# Nanobody replacements against a DUF433 domain-containing protein

The target is a DUF433 domain-containing protein from a Verrucomicrobiota bacterium.

Target sequence: MQVVEPITHIRRDERGVAWIDDSNTKVIEVAMDHVAYGWNAQEIHAAHPHLSLGAIHAALSYYHDHKVQLDEQMERQLENYRKLRAEAPGQLKRESLEKRLGAK

Starting nanobody, numbered sequentially along the chain: EVQLQESGGGLVQAGGSLRLSCAASGSKSRPLDMGWYRQAPGKQREVVAVISIFGVTKYVDSVKGRFTISRDNAKNTVYLQMNSLKPEDTAVYYCNVFFLSGGGFEEWGKGTLVTVSS

Folding the sequences together gives this model.
Amino acid sequence: MQVVEPITHIRRDERGVAWIDDSNTKVIEVAMDHVAYGWNAQEIHAAHPHLSLGAIHAALSYYHDHKVQLDEQMERQLENYRKLRAEAPGQLKRESLEKRLGAK
Amino acid sequence: EVQLQESGGGLVQAGGSLRLSCAASGSKSRPLDMGWYRQAPGKQREVVAVISIFGVTKYVDSVKGRFTISRDNAKNTVYLQMNSLKPEDTAVYYCNVFFLSGGGFEEWGKGTLVTVSS
């Protein structure tokens, strides 16, 4: 008899938000790094050294399995930056946008 | 430094088609938004179409059903397929890209003239 081994590291809270281990990092933050920068797991690990490579790979696996839903969530976050951009063109800073899109 | 290379403008008869292209180079990140704006003489620059990194599109009403925006994320390139062109589409068309880098960074193309004759 073979046992199906579940992928660990991913927890969902009461609102359905996916978190990585007991870290203060959401799956969607890793997903945005992957999408916006084209980063692989090693590059993501360099930016999030508190996450193991196993946890990052689990987050990327979760993202691709839930891609429609997570892309919609990230798109909604982009609406916030679009509003700020329209109100003050050229004033937005990289740090501010990265924090907001990274789900701080 | 980010550079935008636009192409595809020109003179076309009403009812004709043109395809605009704009490639962004000089950044390691992908643009979060890419789009096309246009400015006719004596008018304010207006949005024509925008496409997000996730493929979500928005169009000004006057071009819906006639124009199609698309992008190739691997090439950081945005396209605008313009069909059923009308004289009122005559304008300078500008590529616009927005990057996450540097706290949010926007670049504009130099523009490409589209002239639609009746």
């Amino acid at each position: 008899m073979q046992v199906v081994e579940p992928i660990t590291h991913i927890r969902r809270d009461e609102r359905g938000v996916a978190w990585i281990d007991d870290s203060n990092t959401k799956v969607i933050e890793v997903a945005m790094d992957h999408v916006a920068y084209g980063w692989n797991a090693q590059e993501i690990h360099a930016a999030h050294p508190h996450l193991s490579l196993g946890a990052i790979h689990a987050a990327l696996s979760y993202y691709h399995d839930h891609k429609v839903q997570l892309d919609e969530q990230m798109e909604r976050q982009l609406e916030n930056y679009r509003k700020l951009r329209a109100e003050a063109p050229g004033q937005l800073k990289r740090e501010s946008l990265e924090k907001r899109l990274g789900a701080k | 430094e980010v550079q935008l290379q636009e192409s595809g403008g020109g003179l076309v008869q009403a009812g004709g088609s043109l395809r605009l292209s704009c490639a962004a180079s000089g950044s390691k990140s992908r643009p979060l938004d890419m789009g096309w704006y246009r400015q006719a003489p004596g008018k304010q620059r207006e949005v024509v179409a925008v496409i997000s990194i996730f493929g979500v599109t928005k169009y000004v009403d006057s071009v819906k059903g006639r124009f199609t925006i698309s992008r190739d994320n691997a090439k950081n390139t945005v396209y605008l397929q313009m069909n059923s062109l009308k004289p009122e589409d005559t304008a300078v068309y500008y590529c616009n890209v927005f990057f996450l880098s540097g706290g949010g960074f926007e670049e504009w193309g130099k523009g490409t003239l589209v002239t639609v004759s009746s």

All structures and binding effects here are computed predictions, with no measurements behind them.

## F54->H + K58->G

The starting design is the first incumbent. In its CDR2, F54 lies against target V35, D71, M74, E75 and L78, while K58 forms a salt bridge with target E79 but sits near the like-charged R82. This variant is expected to reduce affinity sharply and yields no reliable pose. Histidine may be too polar for a site built from nonpolar side chains and the stems of acidic ones.

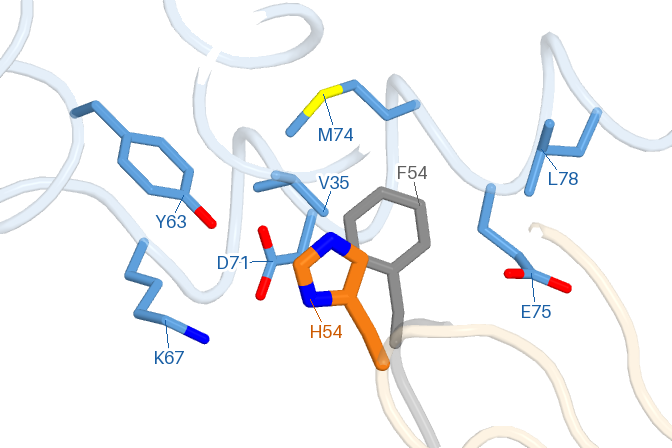
F54->H overlaid on the incumbent's pose near target V35, M74, E75 and L78, with the old side chain gray, the new one orange and target residues blue. These views use one predicted model apiece and draw its polar contacts as dashes; the text follows the consensus of the predictions, so the two can differ.

## I53->M + G102->I

Binder I53 rests on target V35, and G102 in CDR3 only grazes target R94. A large reduction in affinity is predicted, and the binder's placement becomes uncertain. Methionine may fit less snugly, or isoleucine may restrict a backbone that needs glycine.

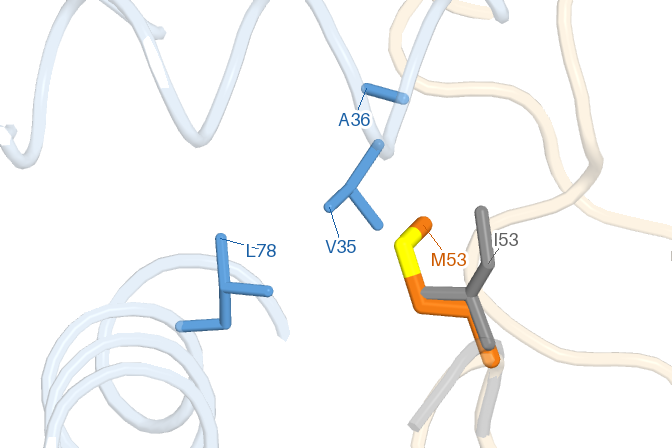
I53->M near target V35, A36 and L78.

## S29->F + G103->W

S29 in CDR1 touches target Y37, and binder G103 makes backbone hydrogen bonds with target K93 and R94. The pair is expected to reduce affinity. F29 reaches target Y37 and W39, while W103 leans on K93 and bonds to the L92 backbone. Binder D33 loses its salt bridge to target R85, so the added bulk may disturb contacts elsewhere.

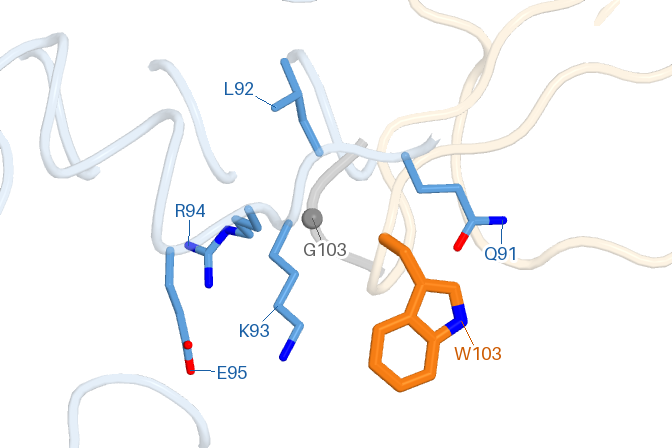
G103->W beside target L92, K93 and R94.

## L32->F + S52->L

Binder L32 contacts target L78, and binder S52 hydrogen-bonds to target E75. Predicted affinity falls steeply, with no trustworthy pose. Leucine cannot supply serine's hydrogen bond, and either larger side chain could crowd the interface.

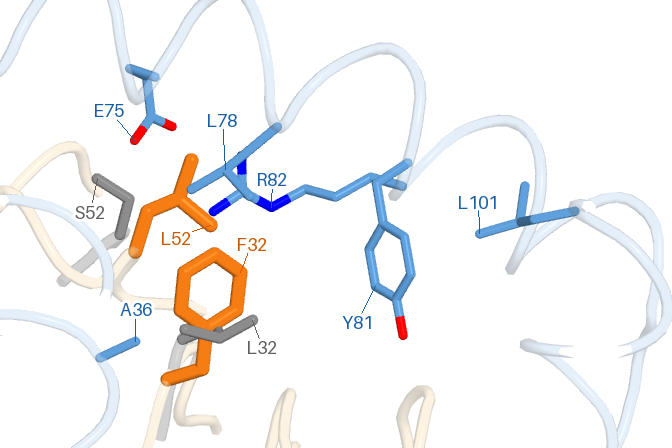
L32->F + S52->L near target E75, L78 and Y81.

## R30->E + L100->S

Binder R30 shares a backbone hydrogen bond with target A36, while L100 in CDR3 sits against target L97 and L101. These replacements are expected to reduce affinity. The binder shifts, E30 only brushes A36, and S100 finds no lasting partner. Both a polar anchor and a hydrophobic contact disappear, and either could account for the result.

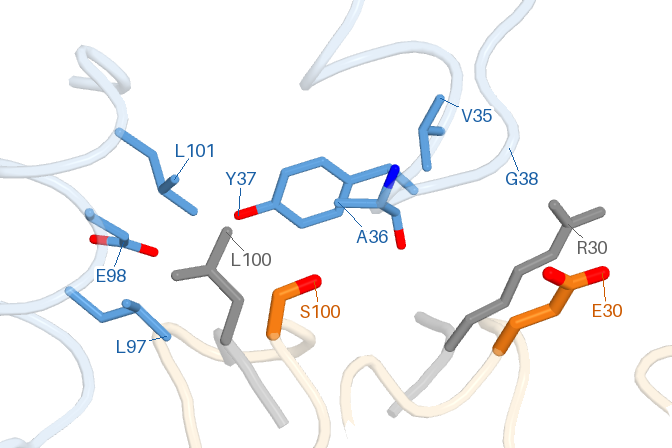
R30->E + L100->S with target A36, Y37, L97 and L101.

## L32->I + F54->L

Binder L32 and F54 both touch target L78, with F54 also covering the surface around M74. Reduced affinity is expected, and the pose is unreliable. Both replacements stay hydrophobic, which suggests that shape matters too.

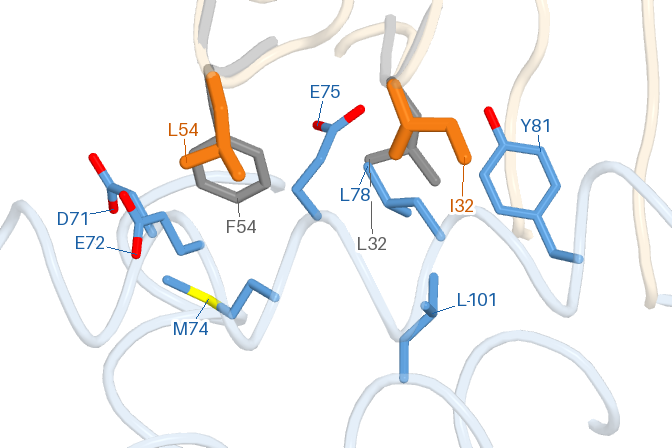
L32->I + F54->L overlaid on the incumbent's pose near target M74, E75 and L78.

## L100->F + G103->S

Binder L100 meets target L97 and L101, and G103 bonds to the backbone of target K93 and R94. Affinity is expected to stay about the same, so the incumbent stands. In a shifted pose, F100 contacts target R94 and L97, S103 has no steady partner, and binder K58 moves away from target R82. The glycine's backbone bonds appear dispensable, at least with these compensations.

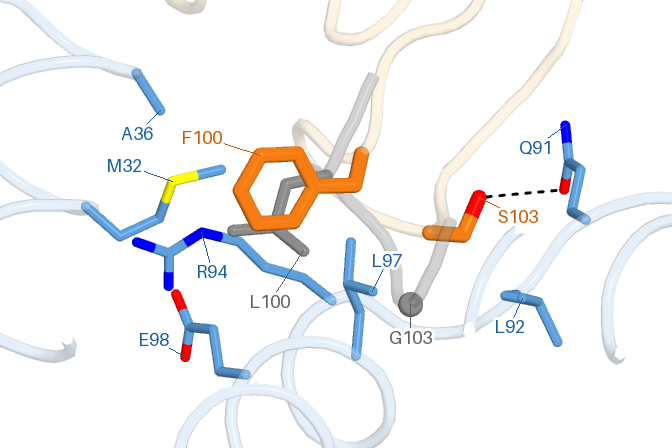
L100->F + G103->S near target L92, R94 and L97.

## L32->Y + L100->S

Both binder leucines face target leucines: L32 meets L78, and L100 meets L97 and L101. The variant is expected to reduce affinity. The binder repositions, with Y32 touching target M32, L78 and Y81 and hydrogen-bonding to the M74 backbone, while S100 only skims M32. Binder F54 loses target E75 and binder F98 loses target R85, so the tyrosine's new contacts may come at the cost of established ones.

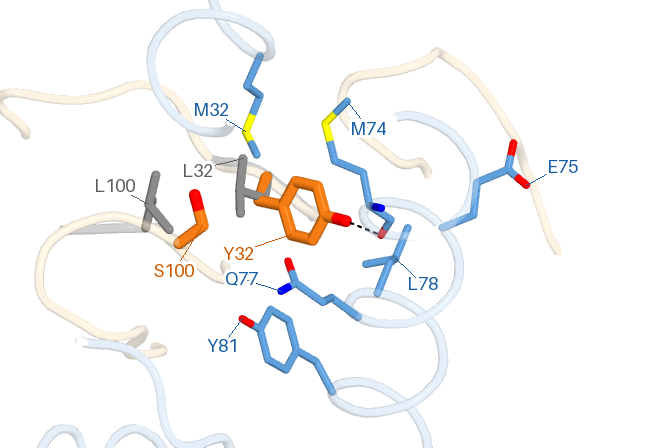
L32->Y + L100->S near target M32, M74, L78 and Y81, with the incumbent overlaid on the new pose.

## S52->N + I53->L

Binder S52 bonds to target E75, and neighboring I53 touches target V35. The prediction is a severe reduction in affinity, without a dependable pose. Even these conservative replacements may upset a closely fitted CDR2, since asparagine is longer than serine and leucine branches differently from isoleucine.

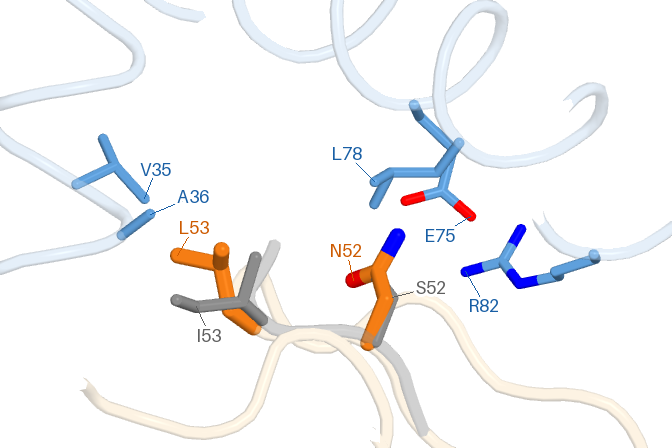
S52->N + I53->L overlaid on the incumbent's pose near target V35 and E75.

## D33->L + T57->A

Binder D33 forms salt bridges with target R82 and R85, whereas T57 has no persistent target contact. Little change in affinity is expected, and the incumbent remains. L33 settles against target Y81, A57 stays unengaged, and binder F98 loses target R85. Hydrophobic contact may roughly repay the lost salt bridges, which are often worth little when exposed to water.

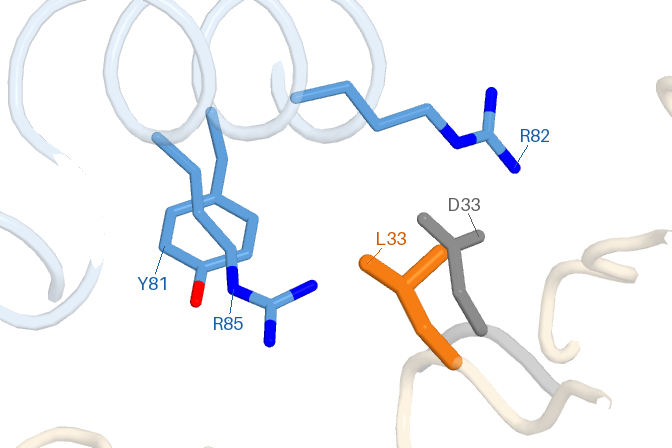
D33->L beside target Y81, R82 and R85.

## F54->L + F98->M

Binder F54 spans the patch from target V35 to L78, and F98 in CDR3 lies against target Y81 and R85. Replacing both is expected to reduce affinity greatly, and no convincing pose emerges. Removing two broad, rigid rings probably leaves too little close-fitting surface.

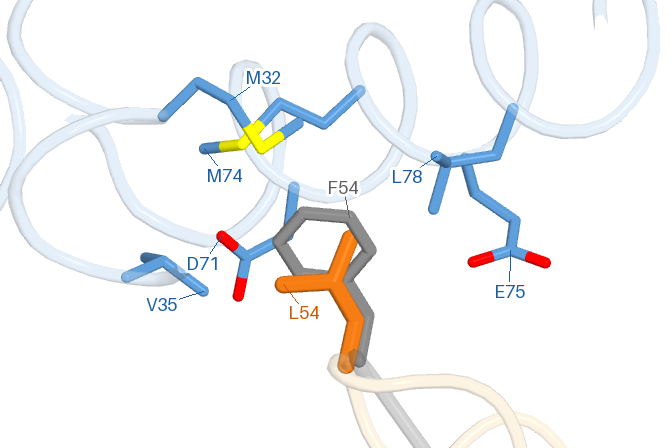
F54->L among target V35, M74, E75 and L78.

## L32->H + F54->Y

Binder L32 and F54 share the nonpolar surface around target L78. A large drop in affinity is predicted, with the pose unresolved. Both replacements add polar groups that may be costly to bury, so keeping a ring at binder position 54 does not rescue this pair.

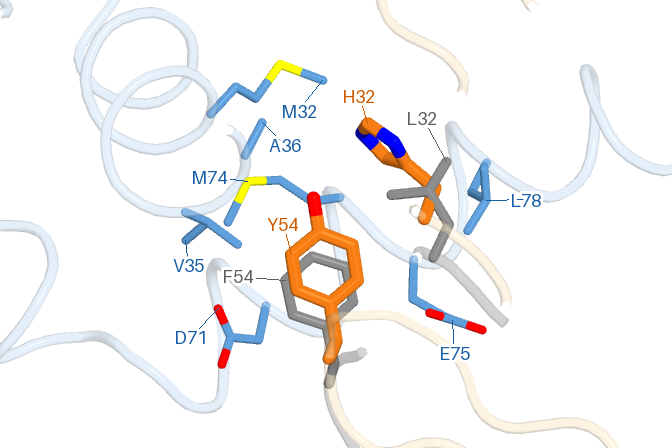
L32->H + F54->Y near target V35, M74, E75 and L78.

## S29->T + V56->W

Binder S29 touches target Y37, and binder V56 touches target E75. This combination is expected to reduce affinity. T29 and W56 keep the same partners, but the pose moves and binder D33 and E106 both lose their salt bridges to target R85. The extra bulk may displace the binder without gaining a new partner.

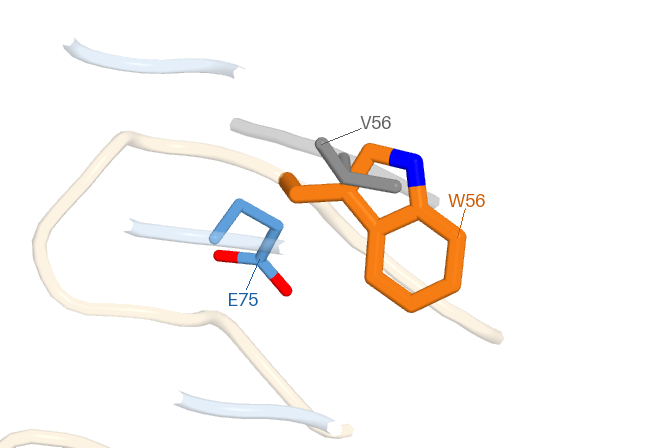
V56->W beside target E75.

## K58->F + L100->Y

Binder K58 pairs with target E79 while lying close to R82, and L100 contacts target L97 and L101. The variant is expected to enhance affinity and becomes the incumbent. F58 has no stable contact, but Y100 spreads across target M32, A36, Y37 and L97. That wider coverage and relief of the repulsion from R82 are both plausible causes, and their shares cannot be separated.

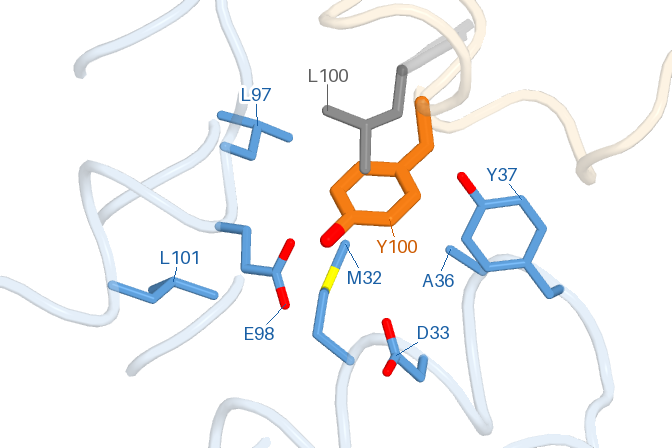
L100->Y with target M32, A36, Y37 and L97.

## S29->A + D33->L

In the incumbent, binder S29 touches target Y37, while binder D33 contacts target L78 and forms salt bridges with R82 and R85. Enhanced affinity is expected, and both replacements carry forward. A29 keeps its partner, and L33 lies against target L78 and Y81. Binder V50 and F58 now reach target R82, although Y100 lets go of target L97.

A more continuous nonpolar face may explain the gain. D33->L was part of a neutral pair earlier, so any benefit could depend on A29 or on the F58 and Y100 background.

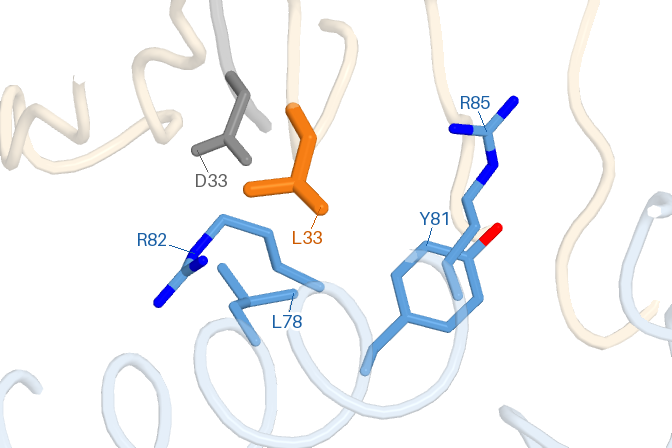
D33->L among target L78, Y81, R82 and R85.

## V50->I + F54->M

Binder V50 rests against target R82, and F54 contacts target V35, D71, M74, E75 and L78. Affinity is expected to fall substantially. I50 retains R82, but M54 misses V35 and L78, and binder Y100 loses target A36. A narrow, flexible methionine seems unable to bridge the patch as phenylalanine does.

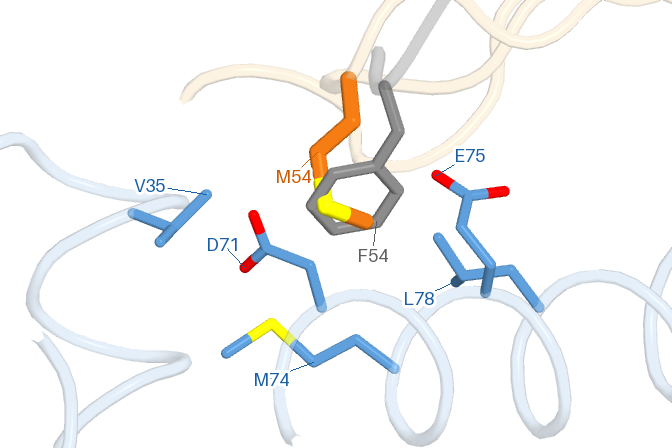
F54->M with target V35, D71, M74, E75 and L78.

## L32->G + F58->V

Binder L32 contacts target M32 and L78, and F58 leans on target R82. Trimming both is expected to reduce affinity. V58 keeps R82, but G32 scarcely reaches L78, and binder Y100 leaves target A36 and hydrogen-bonds to Q77. Binder L33 gains target R82 and F98 gains target L78, which apparently does not make up for the lost bulk.

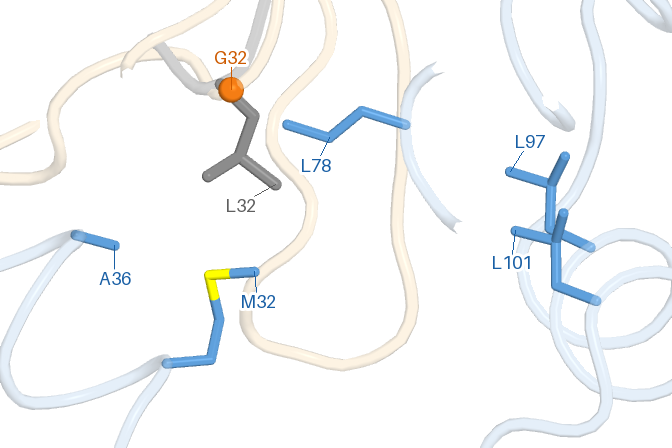
L32->G near target M32, A36 and L78.

## F99->L + S101->G

These CDR3 residues flank binder Y100: F99 has no consistent target contact, and S101 just brushes target Y37. The pair is expected to enhance affinity and joins the incumbent. Neither position gains a partner, but binder F98 now reaches target L78, and Y100 touches and hydrogen-bonds to target D33. The effect is probably indirect, perhaps from a loop that seats its aromatic residues more easily.

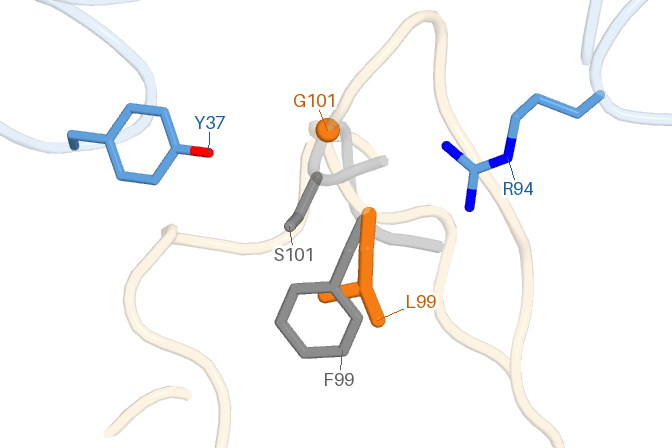
F99->L + S101->G near target Y37 and R94.

## The resulting design

The best design carries S29->A + D33->L + K58->F + F99->L + L100->Y + S101->G. Its interface is confidently modelled, and it is expected to enhance affinity greatly over the start.

Final sequence: EVQLQESGGGLVQAGGSLRLSCAASGSKARPLLMGWYRQAPGKQREVVAVISIFGVTFYVDSVKGRFTISRDNAKNTVYLQMNSLKPEDTAVYYCNVFLYGGGGFEEWGKGTLVTVSS

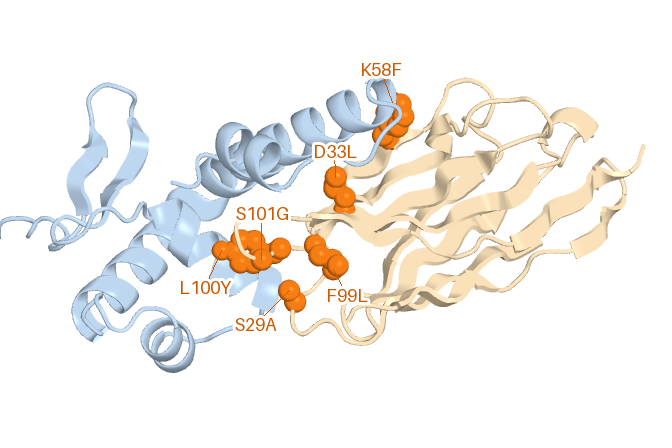
The final complex, with the target pale blue, the binder pale orange and side chains that differ from the start as orange spheres.

## What the target wants

The predictions favor a closely fitted, largely nonpolar face against the target's helices. Binder F54 covers target V35, D71, M74, E75 and L78, supported by L32 on L78, I53 on V35 and the small S52 hydrogen-bonding to E75. Every variant altering these four binder positions is expected to reduce affinity, though each contained two replacements.

In CDR3, the predictions favor aromatics: F98 against target L78, Y81, L97 and L101, and Y100 across target M32, D33, A36 and Y37. Binder R30 anchors to the target backbone at V35 and A36, with a small residue favored beside it at 29. Target Y81 and R82 accept hydrophobic partners, binder L33 for the former and V50 and F58 for the latter, while binder E106 keeps a salt bridge to target R85.

The computed results argue against reshaping the binder's CDR2 core, making position 32 polar or changing its size, and shrinking 100 to serine. They also discourage extra bulk at binder positions 29 and 56, and tryptophan at 103.